Target, a DUF4258 domain-containing protein from Hyphomicrobiales: MSNILRRVQTLVRSGDYIVSRHGFRELAADDIVAEEALGGIEAAFVVEEYLESRKEPSVLVLQYDRGGRPIHVMWGVPRNAGRPAILVTAYRPAPERWSNDFKRRLK

Starting binder, a nanobody: QVQLVESGGGLVQAGASLRLSCAASGSIDYDDDQIMGWYRQAPGKQRELVAAILSDGSPTNYADSVKGRFTISRDRAKNMVYLQMNSLKPEDTAVYYCNFITLKNLGLSESWGQGTQVTVSS

Predicted structure:
Amino acid sequence: MSNILRRVQTLVRSGDYIVSRHGFRELAADDIVAEEALGGIEAAFVVEEYLESRKEPSVLVLQYDRGGRPIHVMWGVPRNAGRPAILVTAYRPAPERWSNDFKRRLK
Amino acid sequence: QVQLVESGGGLVQAGASLRLSCAASGSIDYDDDQIMGWYRQAPGKQRELVAAILSDGSPTNYADSVKGRFTISRDRAKNMVYLQMNSLKPEDTAVYYCNFITLKNLGLSESWGQGTQVTVSS
Repeated sequence: MSNILRRVQTLVRSGDYIVSRHGFRELAADDIVAEEALGGIEAAFVVEEYLESRKEPSVLVLQYDRGGRPIHVMWGVPRNAGRPAILVTAYRPAPERWSNDFKRRLK
Repeated sequence: QVQLVESGGGLVQAGASLRLSCAASGSIDYDDDQIMGWYRQAPGKQRELVAAILSDGSPTNYADSVKGRFTISRDRAKNMVYLQMNSLKPEDTAVYYCNFITLKNLGLSESWGQGTQVTVSS
């Protein structure tokens, strides 16, 4: 399991998260209920990790809503504080940009 | 690149009020998505989030121990973030830090102030 995903799961489970303004806009744009994006983190699959030393670590995950529809969610964690988890963005992955299982970027 | 300076701390009696201020200066791009917050750290404890406010002025994430007593706000024109602390209790004693998180190109960066001491005597 990814270390950053484990950290995000712990933080979200304890309510220690913030949804960014961009995150709120993206959820609304794709009709994603915020509670479904939060609740799905426990069964999330890591799609990409962004662990560069000059930026705060983040992870893109694949989840599914209650209707079984795929959702991509990006979470960040401030390196120094280790908290809160920040929902950076969320969207429904486009089939033309992602593999059939939505786990790999096509181009 | 963003400098944060906290002020307004001090020694007060239980039940009193204080207002903490956080002055932000330096390279602030208001087009960036921003999360500003107050954290506190009591001796021997981990730093905890007290309250946060989004760049559009929406407050978020009040700690359960401060709900109904503390209010976070901002003045965009003055580049200020405030924490109004009412009905102070001895357990609110801590160093309070202002924090500024910027999301740019989906990357995070953070800035911290030096902290301001709040001491609440019974």

The starting nanobody covers target strand residues I18, I86 and V88, the helix residues R21 and H22, and loops around E56 and P78. Its CDR loops make most of the contacts, with help from the framework. Positions are numbered sequentially along each chain, without an antibody numbering scheme.

All structures and binding outcomes here are computed predictions, not measurements. Each variant makes one change to the parent, the best design so far.

## Position 54 in CDR2

The first variant changes L to I at position 54, where the leucine rests against target F24. Is this a gain, a loss or neutral for predicted binding?

It is neutral, so the parent stays. Isoleucine keeps the F24 contact and also meets target R21, while other contacts shift. The two side chains are probably too alike for the swap to matter.

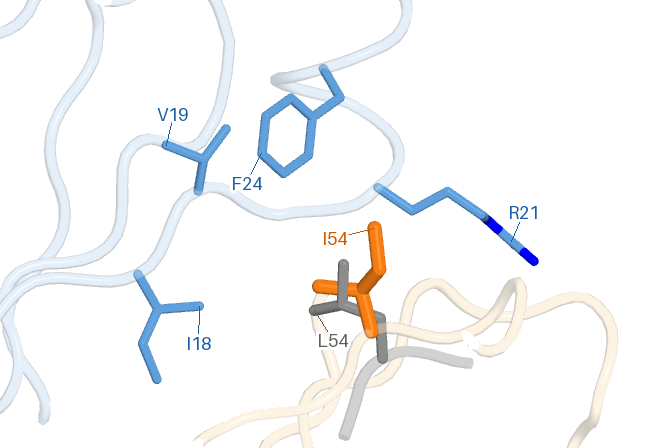
L to I at position 54 near target I18, V19, R21 and F24, with the old side chain gray, the new one orange and target residues blue. These views use one predicted model apiece and draw its polar contacts as dashes; only those that persist from model to model count as bonds in the text.

## Position 108 in CDR3

Binder L108 lies against target E56, G76 and I86 and forms a backbone-to-backbone hydrogen bond with E56. Will the target be bound less tightly after L to N at position 108?

Yes, less tightly, the prediction says. The variant has no reliable placement on the target. A polar amide likely suits this largely nonpolar spot poorly.

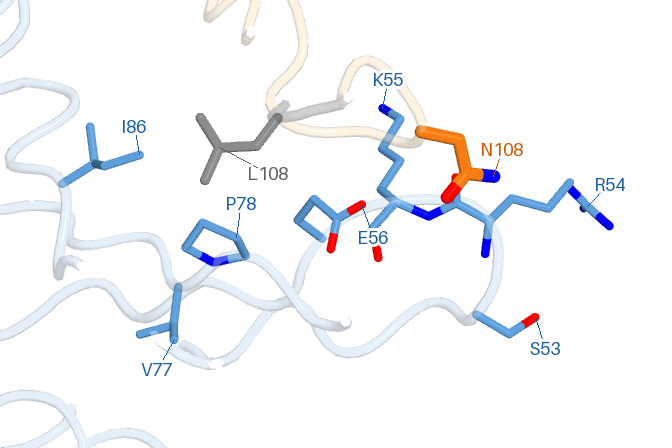
L to N at position 108, laid onto the parent's pose, near target K55, E56, P78 and I86.

## Position 55 in CDR2

Binder S55 hydrogen-bonds to target R21. How does S to D at position 55 affect binding?

Predicted binding improves, and this variant becomes the parent. The aspartate forms a salt bridge with R21, and pairing opposite charges probably offers more than the neutral hydroxyl does.

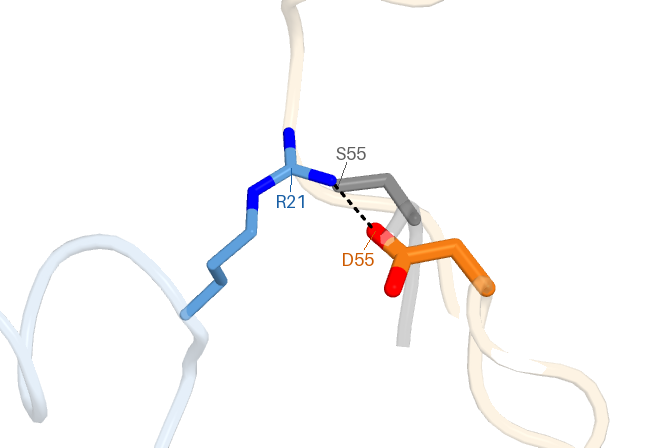
S to D at position 55 beside target R21.

## Position 106 in CDR3

Binder L106 sits against target V88 and T89. Does L to F at position 106 strengthen binding?

No, modelled binding gets weaker. Phenylalanine touches target M74 and gives up both of leucine's partners. The rigid ring may be unable to settle where leucine does.

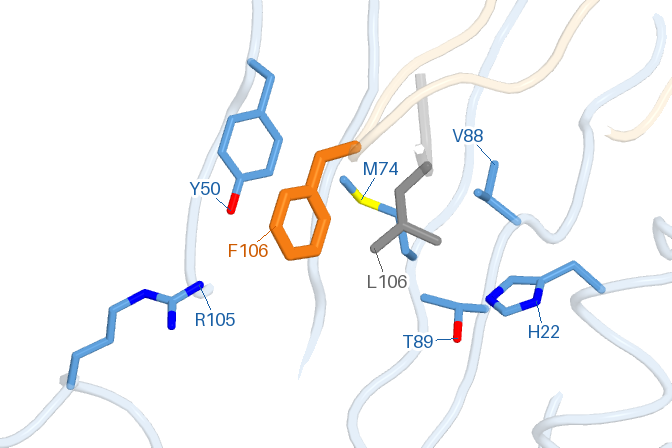
L to F at position 106 near target M74, V88 and T89.

## Position 31 in CDR1

In the parent, D31 hydrogen-bonds through its backbone to target R21. Is D to W at position 31 a gain, a loss or neutral?

It is a predicted loss, and the model cannot place the binder with confidence. The bulky indole may disturb the loop that approaches R21.

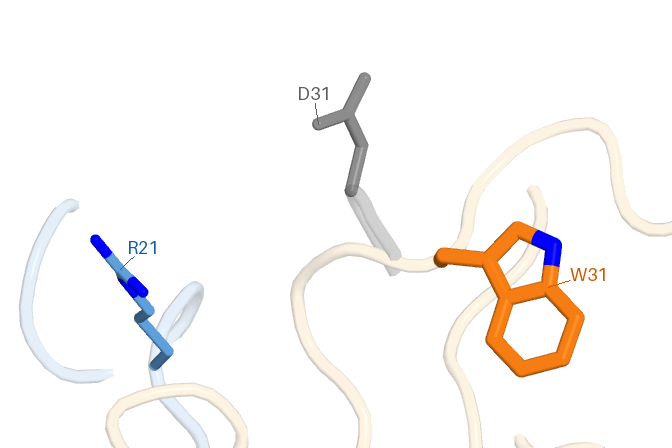
D to W at position 31 beside target R21.

## Position 30 in CDR1

Binder Y30 only grazes target R21. Does Y to E at position 30 loosen the hold on the target?

No, the computed hold is about equally tight, and the parent is kept. Glutamate also just brushes R21, apparently too far out for its charge to help.

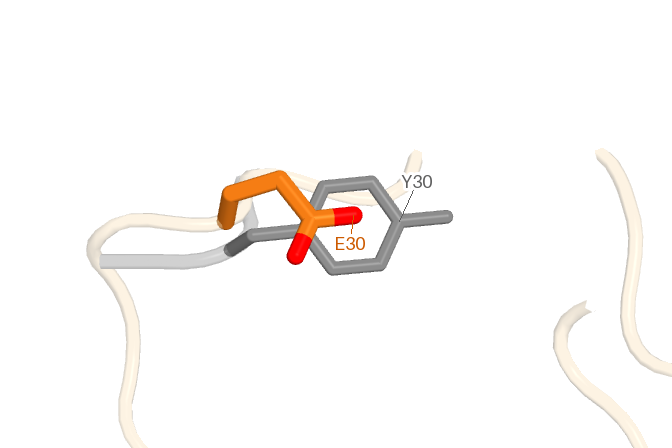
Y to E at position 30, with no target residue close enough to be drawn.

## Position 109 in CDR3

Binder S109 makes only faint contact with target E56. What does S to G at position 109 do to binding?

Predicted binding suffers. Glycine's contact with E56 is just as faint, so the local contacts do not explain the result. Extra backbone flexibility next to binder L108 is one possibility.

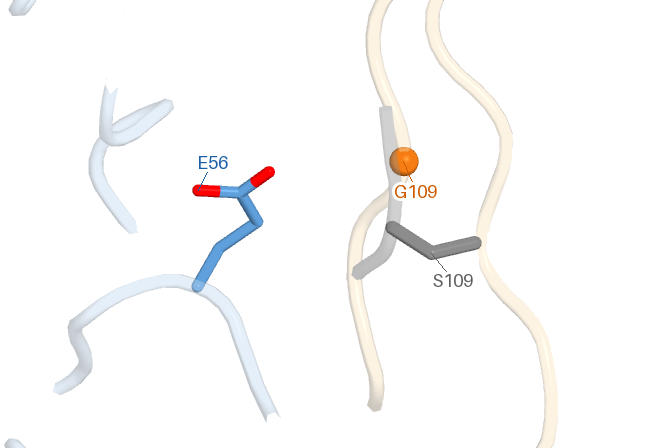
S to G at position 109 beside target E56.

## Position 35 in CDR1

Binder I35 nestles against target I18 and I86. Does I to T at position 35 make binding stronger?

No, it is predicted to become far weaker, and no dependable binding arrangement emerges. Threonine is smaller and carries a hydroxyl, which likely leaves the two target isoleucines poorly covered.

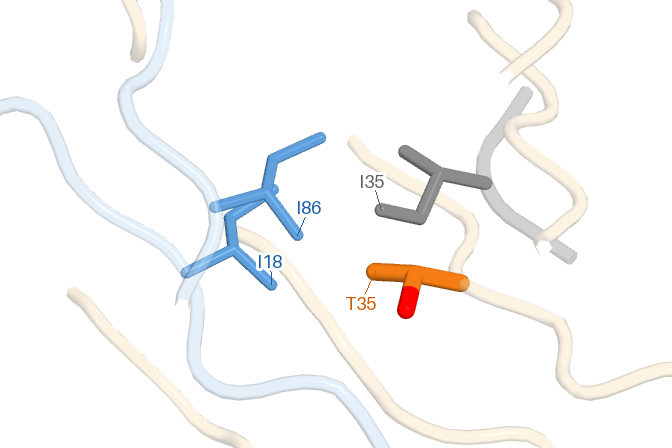
I to T at position 35 near target I18 and I86.

## Another look at position 108

In the current parent, L108 touches target E56, G76, I86 and V88 and keeps its backbone bond to E56. Is L to V at position 108 a gain, a loss or neutral?

The model gives a loss, with the binder's placement uncertain. Since both valine and asparagine fall short, the site seems to need leucine's reach as well as its nonpolar character.

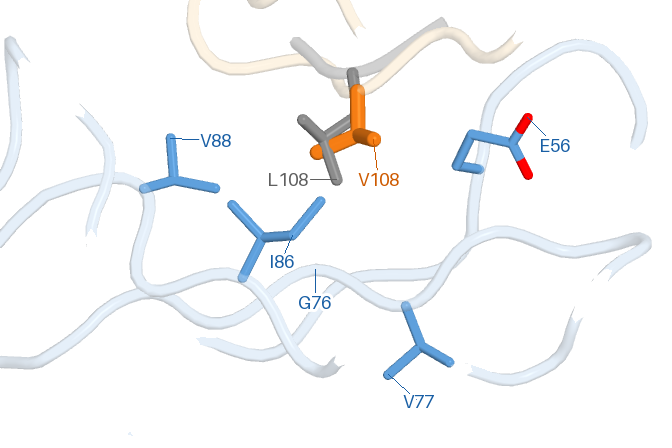
L to V at position 108 near target E56, G76, I86 and V88.

## Position 32 in CDR1

The backbone of binder D32 hydrogen-bonds to target R21. Is the target held less tightly after D to N at position 32?

Yes, predicted binding weakens. Asparagine keeps no consistent contact with the target. Although the original bond uses the backbone, the negative charge may help hold this stretch near the arginine.

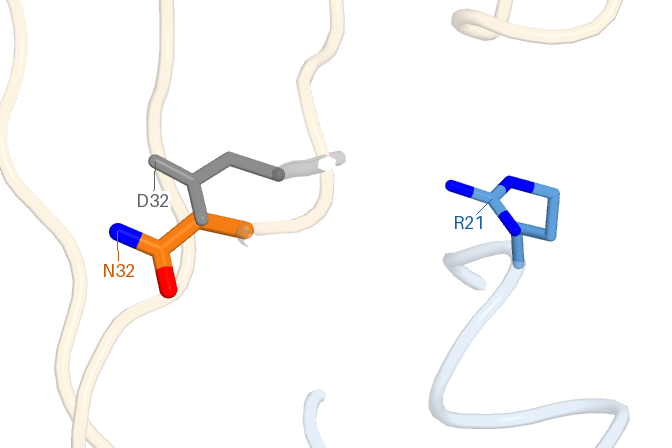
D to N at position 32 beside target R21.

## Position 101 in CDR3

Binder I101 leans on target I86. What is the effect of I to V at position 101?

Computed binding suffers greatly, and the variant finds no convincing position on the target. Valine is just one carbon smaller, which suggests that this contact depends on a close fit.

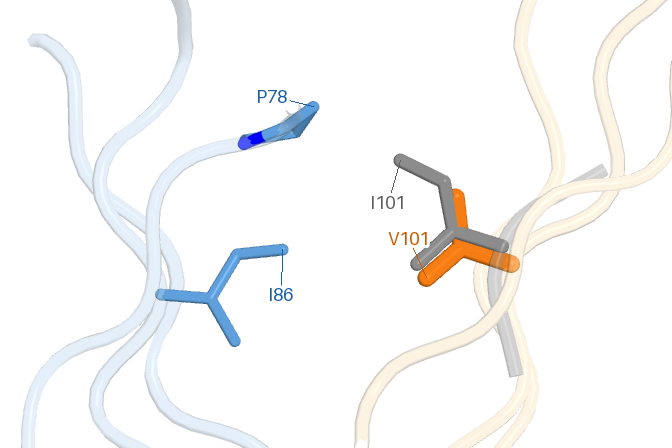
I to V at position 101 near target P78 and I86.

## Another look at position 31

Binder D31 still offers its backbone to target R21. Does D to Q at position 31 strengthen binding?

No, predicted binding stays about the same, and the parent is unchanged. Glutamine only skims R21. The charge here looks dispensable, so tryptophan's trouble more likely comes from its bulk or nonpolar surface.

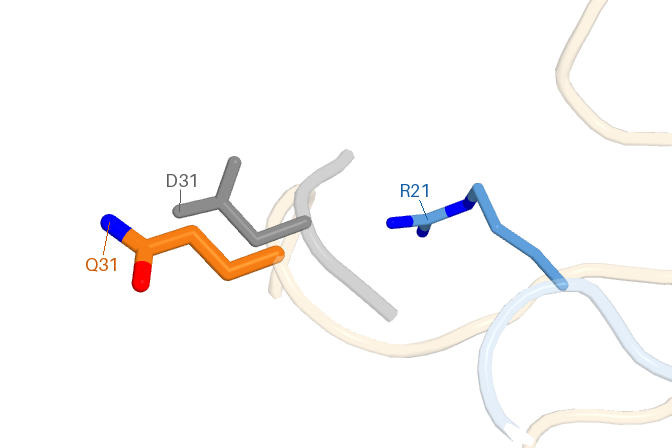
D to Q at position 31 beside target R21.

## Position 103 in CDR3

Binder L103 rests on target V88. Does L to N at position 103 count as a gain, a loss or neutral?

It counts as a predicted loss. Asparagine makes only glancing contact with target S20, H22 and V88, and an amide is probably a poor partner for the valine's methyl groups.

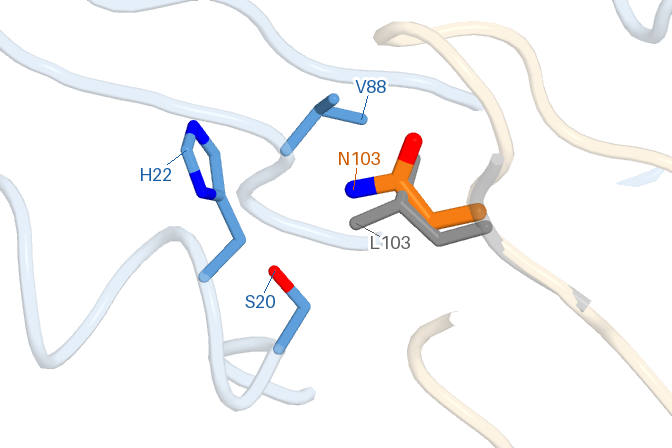
L to N at position 103 near target S20, H22 and V88.

## Position 107 in CDR3

Binder G107 lies at the edge of contact with target K55. Will binding be less tight after G to R at position 107?

No, it is predicted to be tighter, and this variant is the new parent. Arginine forms a salt bridge with target E52, lies along K55 and hydrogen-bonds to the backbone of E56. The long, positive side chain likely helps by reaching partners that glycine cannot.

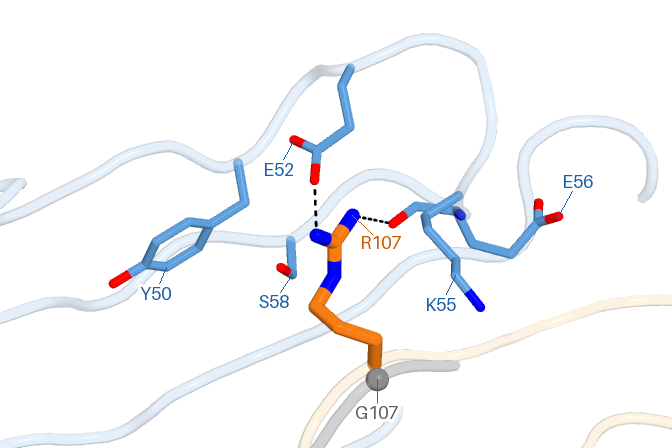
G to R at position 107 near target E52, K55 and E56.

## Another look at position 54

In this parent, L54 just brushes target I18. How does L to H at position 54 affect binding?

The predicted effect is unfavourable, even though histidine hydrogen-bonds to the backbone of target V19 and touches S20 and F24. The contacts give no clear reason, though with isoleucine tolerated earlier, the position may prefer an aliphatic side chain.

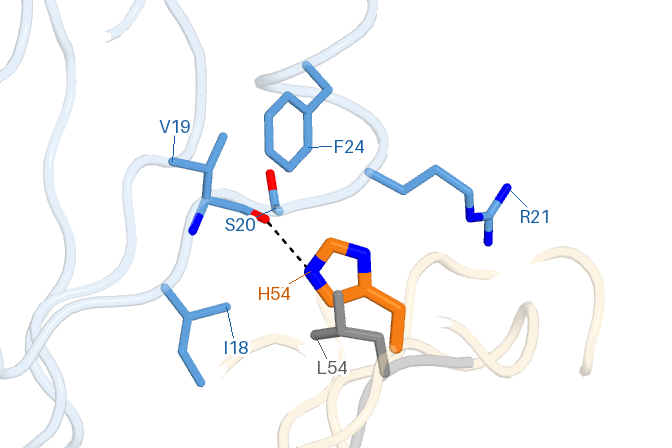
L to H at position 54 near target V19, S20 and F24.

## Position 61 in CDR2

Binder N61 touches target I18 and hydrogen-bonds to the backbone of target Y17. Does N to D at position 61 improve binding?

No, modelled binding weakens, and the aspartate holds no lasting contact. It cannot donate a hydrogen bond as asparagine does, and nearby target D16 may repel it.

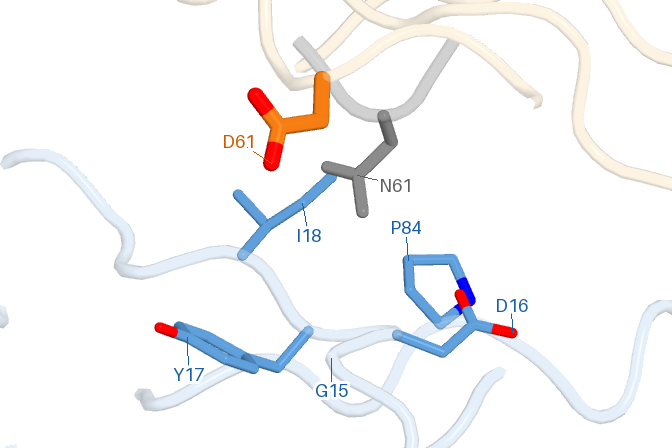
N to D at position 61 near target D16, Y17 and I18.

## Another look at position 101

Binder I101 now contacts both P78 and I86 on the target. Is I to R at position 101 a gain, a loss or neutral?

It is a large predicted loss. Arginine finds no stable partner, and binder L108 and E110 lose their contacts with target G76 and N80, respectively. A long, charged side chain probably cannot occupy this snug, nonpolar space.

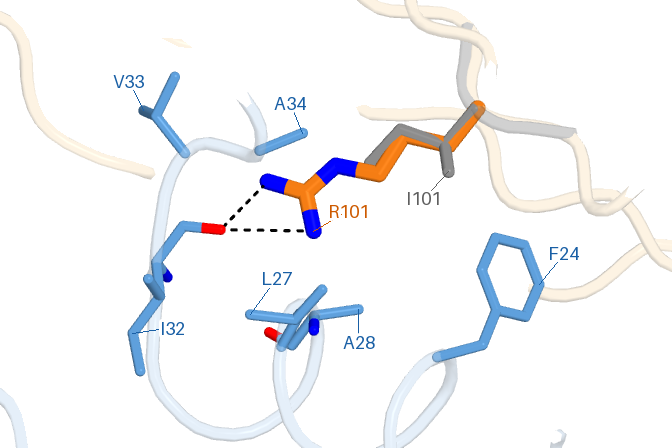
I to R at position 101, with the parent binder laid onto the variant's pose, near target F24, L27, A28 and I32.

## Valine at position 101, on the current parent

I to V at position 101 is tried again, now with binder R107 present and I101 against target P78 and I86. Is the target bound less tightly?

Yes, in the model it is, though the drop is smaller than before. Valine loses P78 and scarcely reaches I86. R107 may cushion the loss, but the shorter side chain still seems to underfill the site.

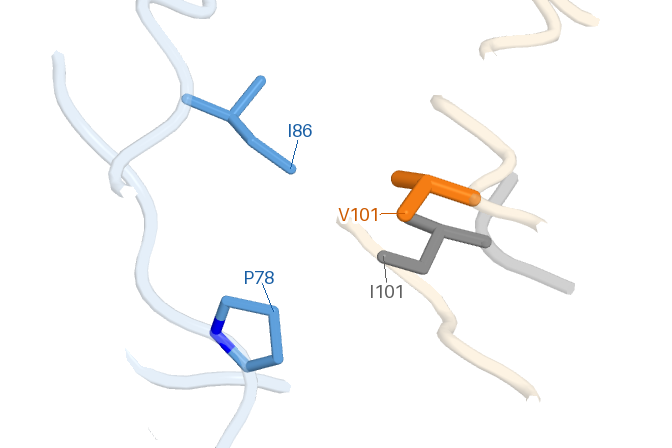
I to V at position 101 in the R107 parent, near target P78 and I86.

## Position 33 in CDR1

Binder D33 lies against target R21 and H22, hydrogen-bonds to their backbones and forms a salt bridge with R21. What does D to E at position 33 do to binding?

Predicted binding improves, and the change is kept. Glutamate retains the hydrogen bonds and lies against target S20 and R21, but the salt bridge is gone. The contacts do not fully explain the gain, although the extra length may let the acid meet the backbone more comfortably.

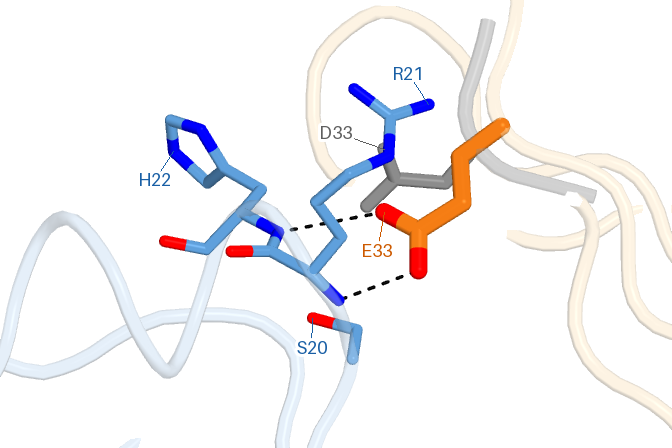
D to E at position 33 near target S20, R21 and H22.

## What the target wants

The best design carries S to D at position 55, G to R at position 107 and D to E at position 33. It is predicted to bind far better than the start, with a confidently modelled interface.

Final binder: QVQLVESGGGLVQAGASLRLSCAASGSIDYDDEQIMGWYRQAPGKQRELVAAILDDGSPTNYADSVKGRFTISRDRAKNMVYLQMNSLKPEDTAVYYCNFITLKNLRLSESWGQGTQVTVSS

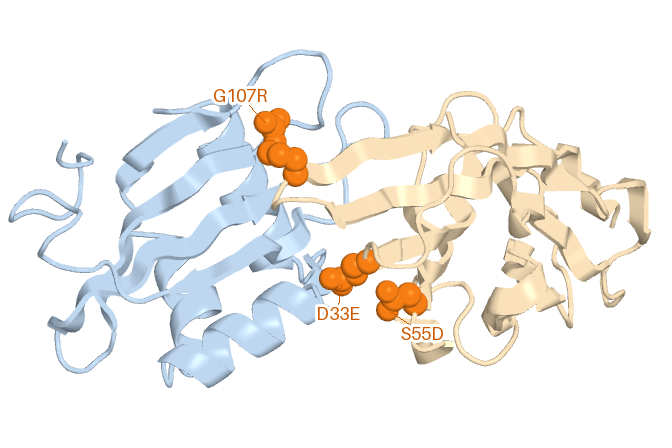
The final complex, with the target pale blue, the binder pale orange and side chains that differ from the start as orange spheres.

The predictions favor a closely fitted aliphatic core over target I18, P78, I86 and V88. Binder I35 and I101 are the most sensitive positions tried, joined by leucines at 103, 106 and 108. Smaller or polar replacements in this core fare worse, as does an aromatic ring at 106.

Around the core, they favor polar groups with specific partners: D55 and D32 toward target R21, E33 at the backbone of R21 and H22, R107 toward target E52, and N61 at the backbone of target Y17. Binder positions 30 and 31 each tolerate a polar replacement, and 54 accepts isoleucine. The predictions argue against tryptophan at 31, histidine at 54, aspartate at 61 and glycine at 109.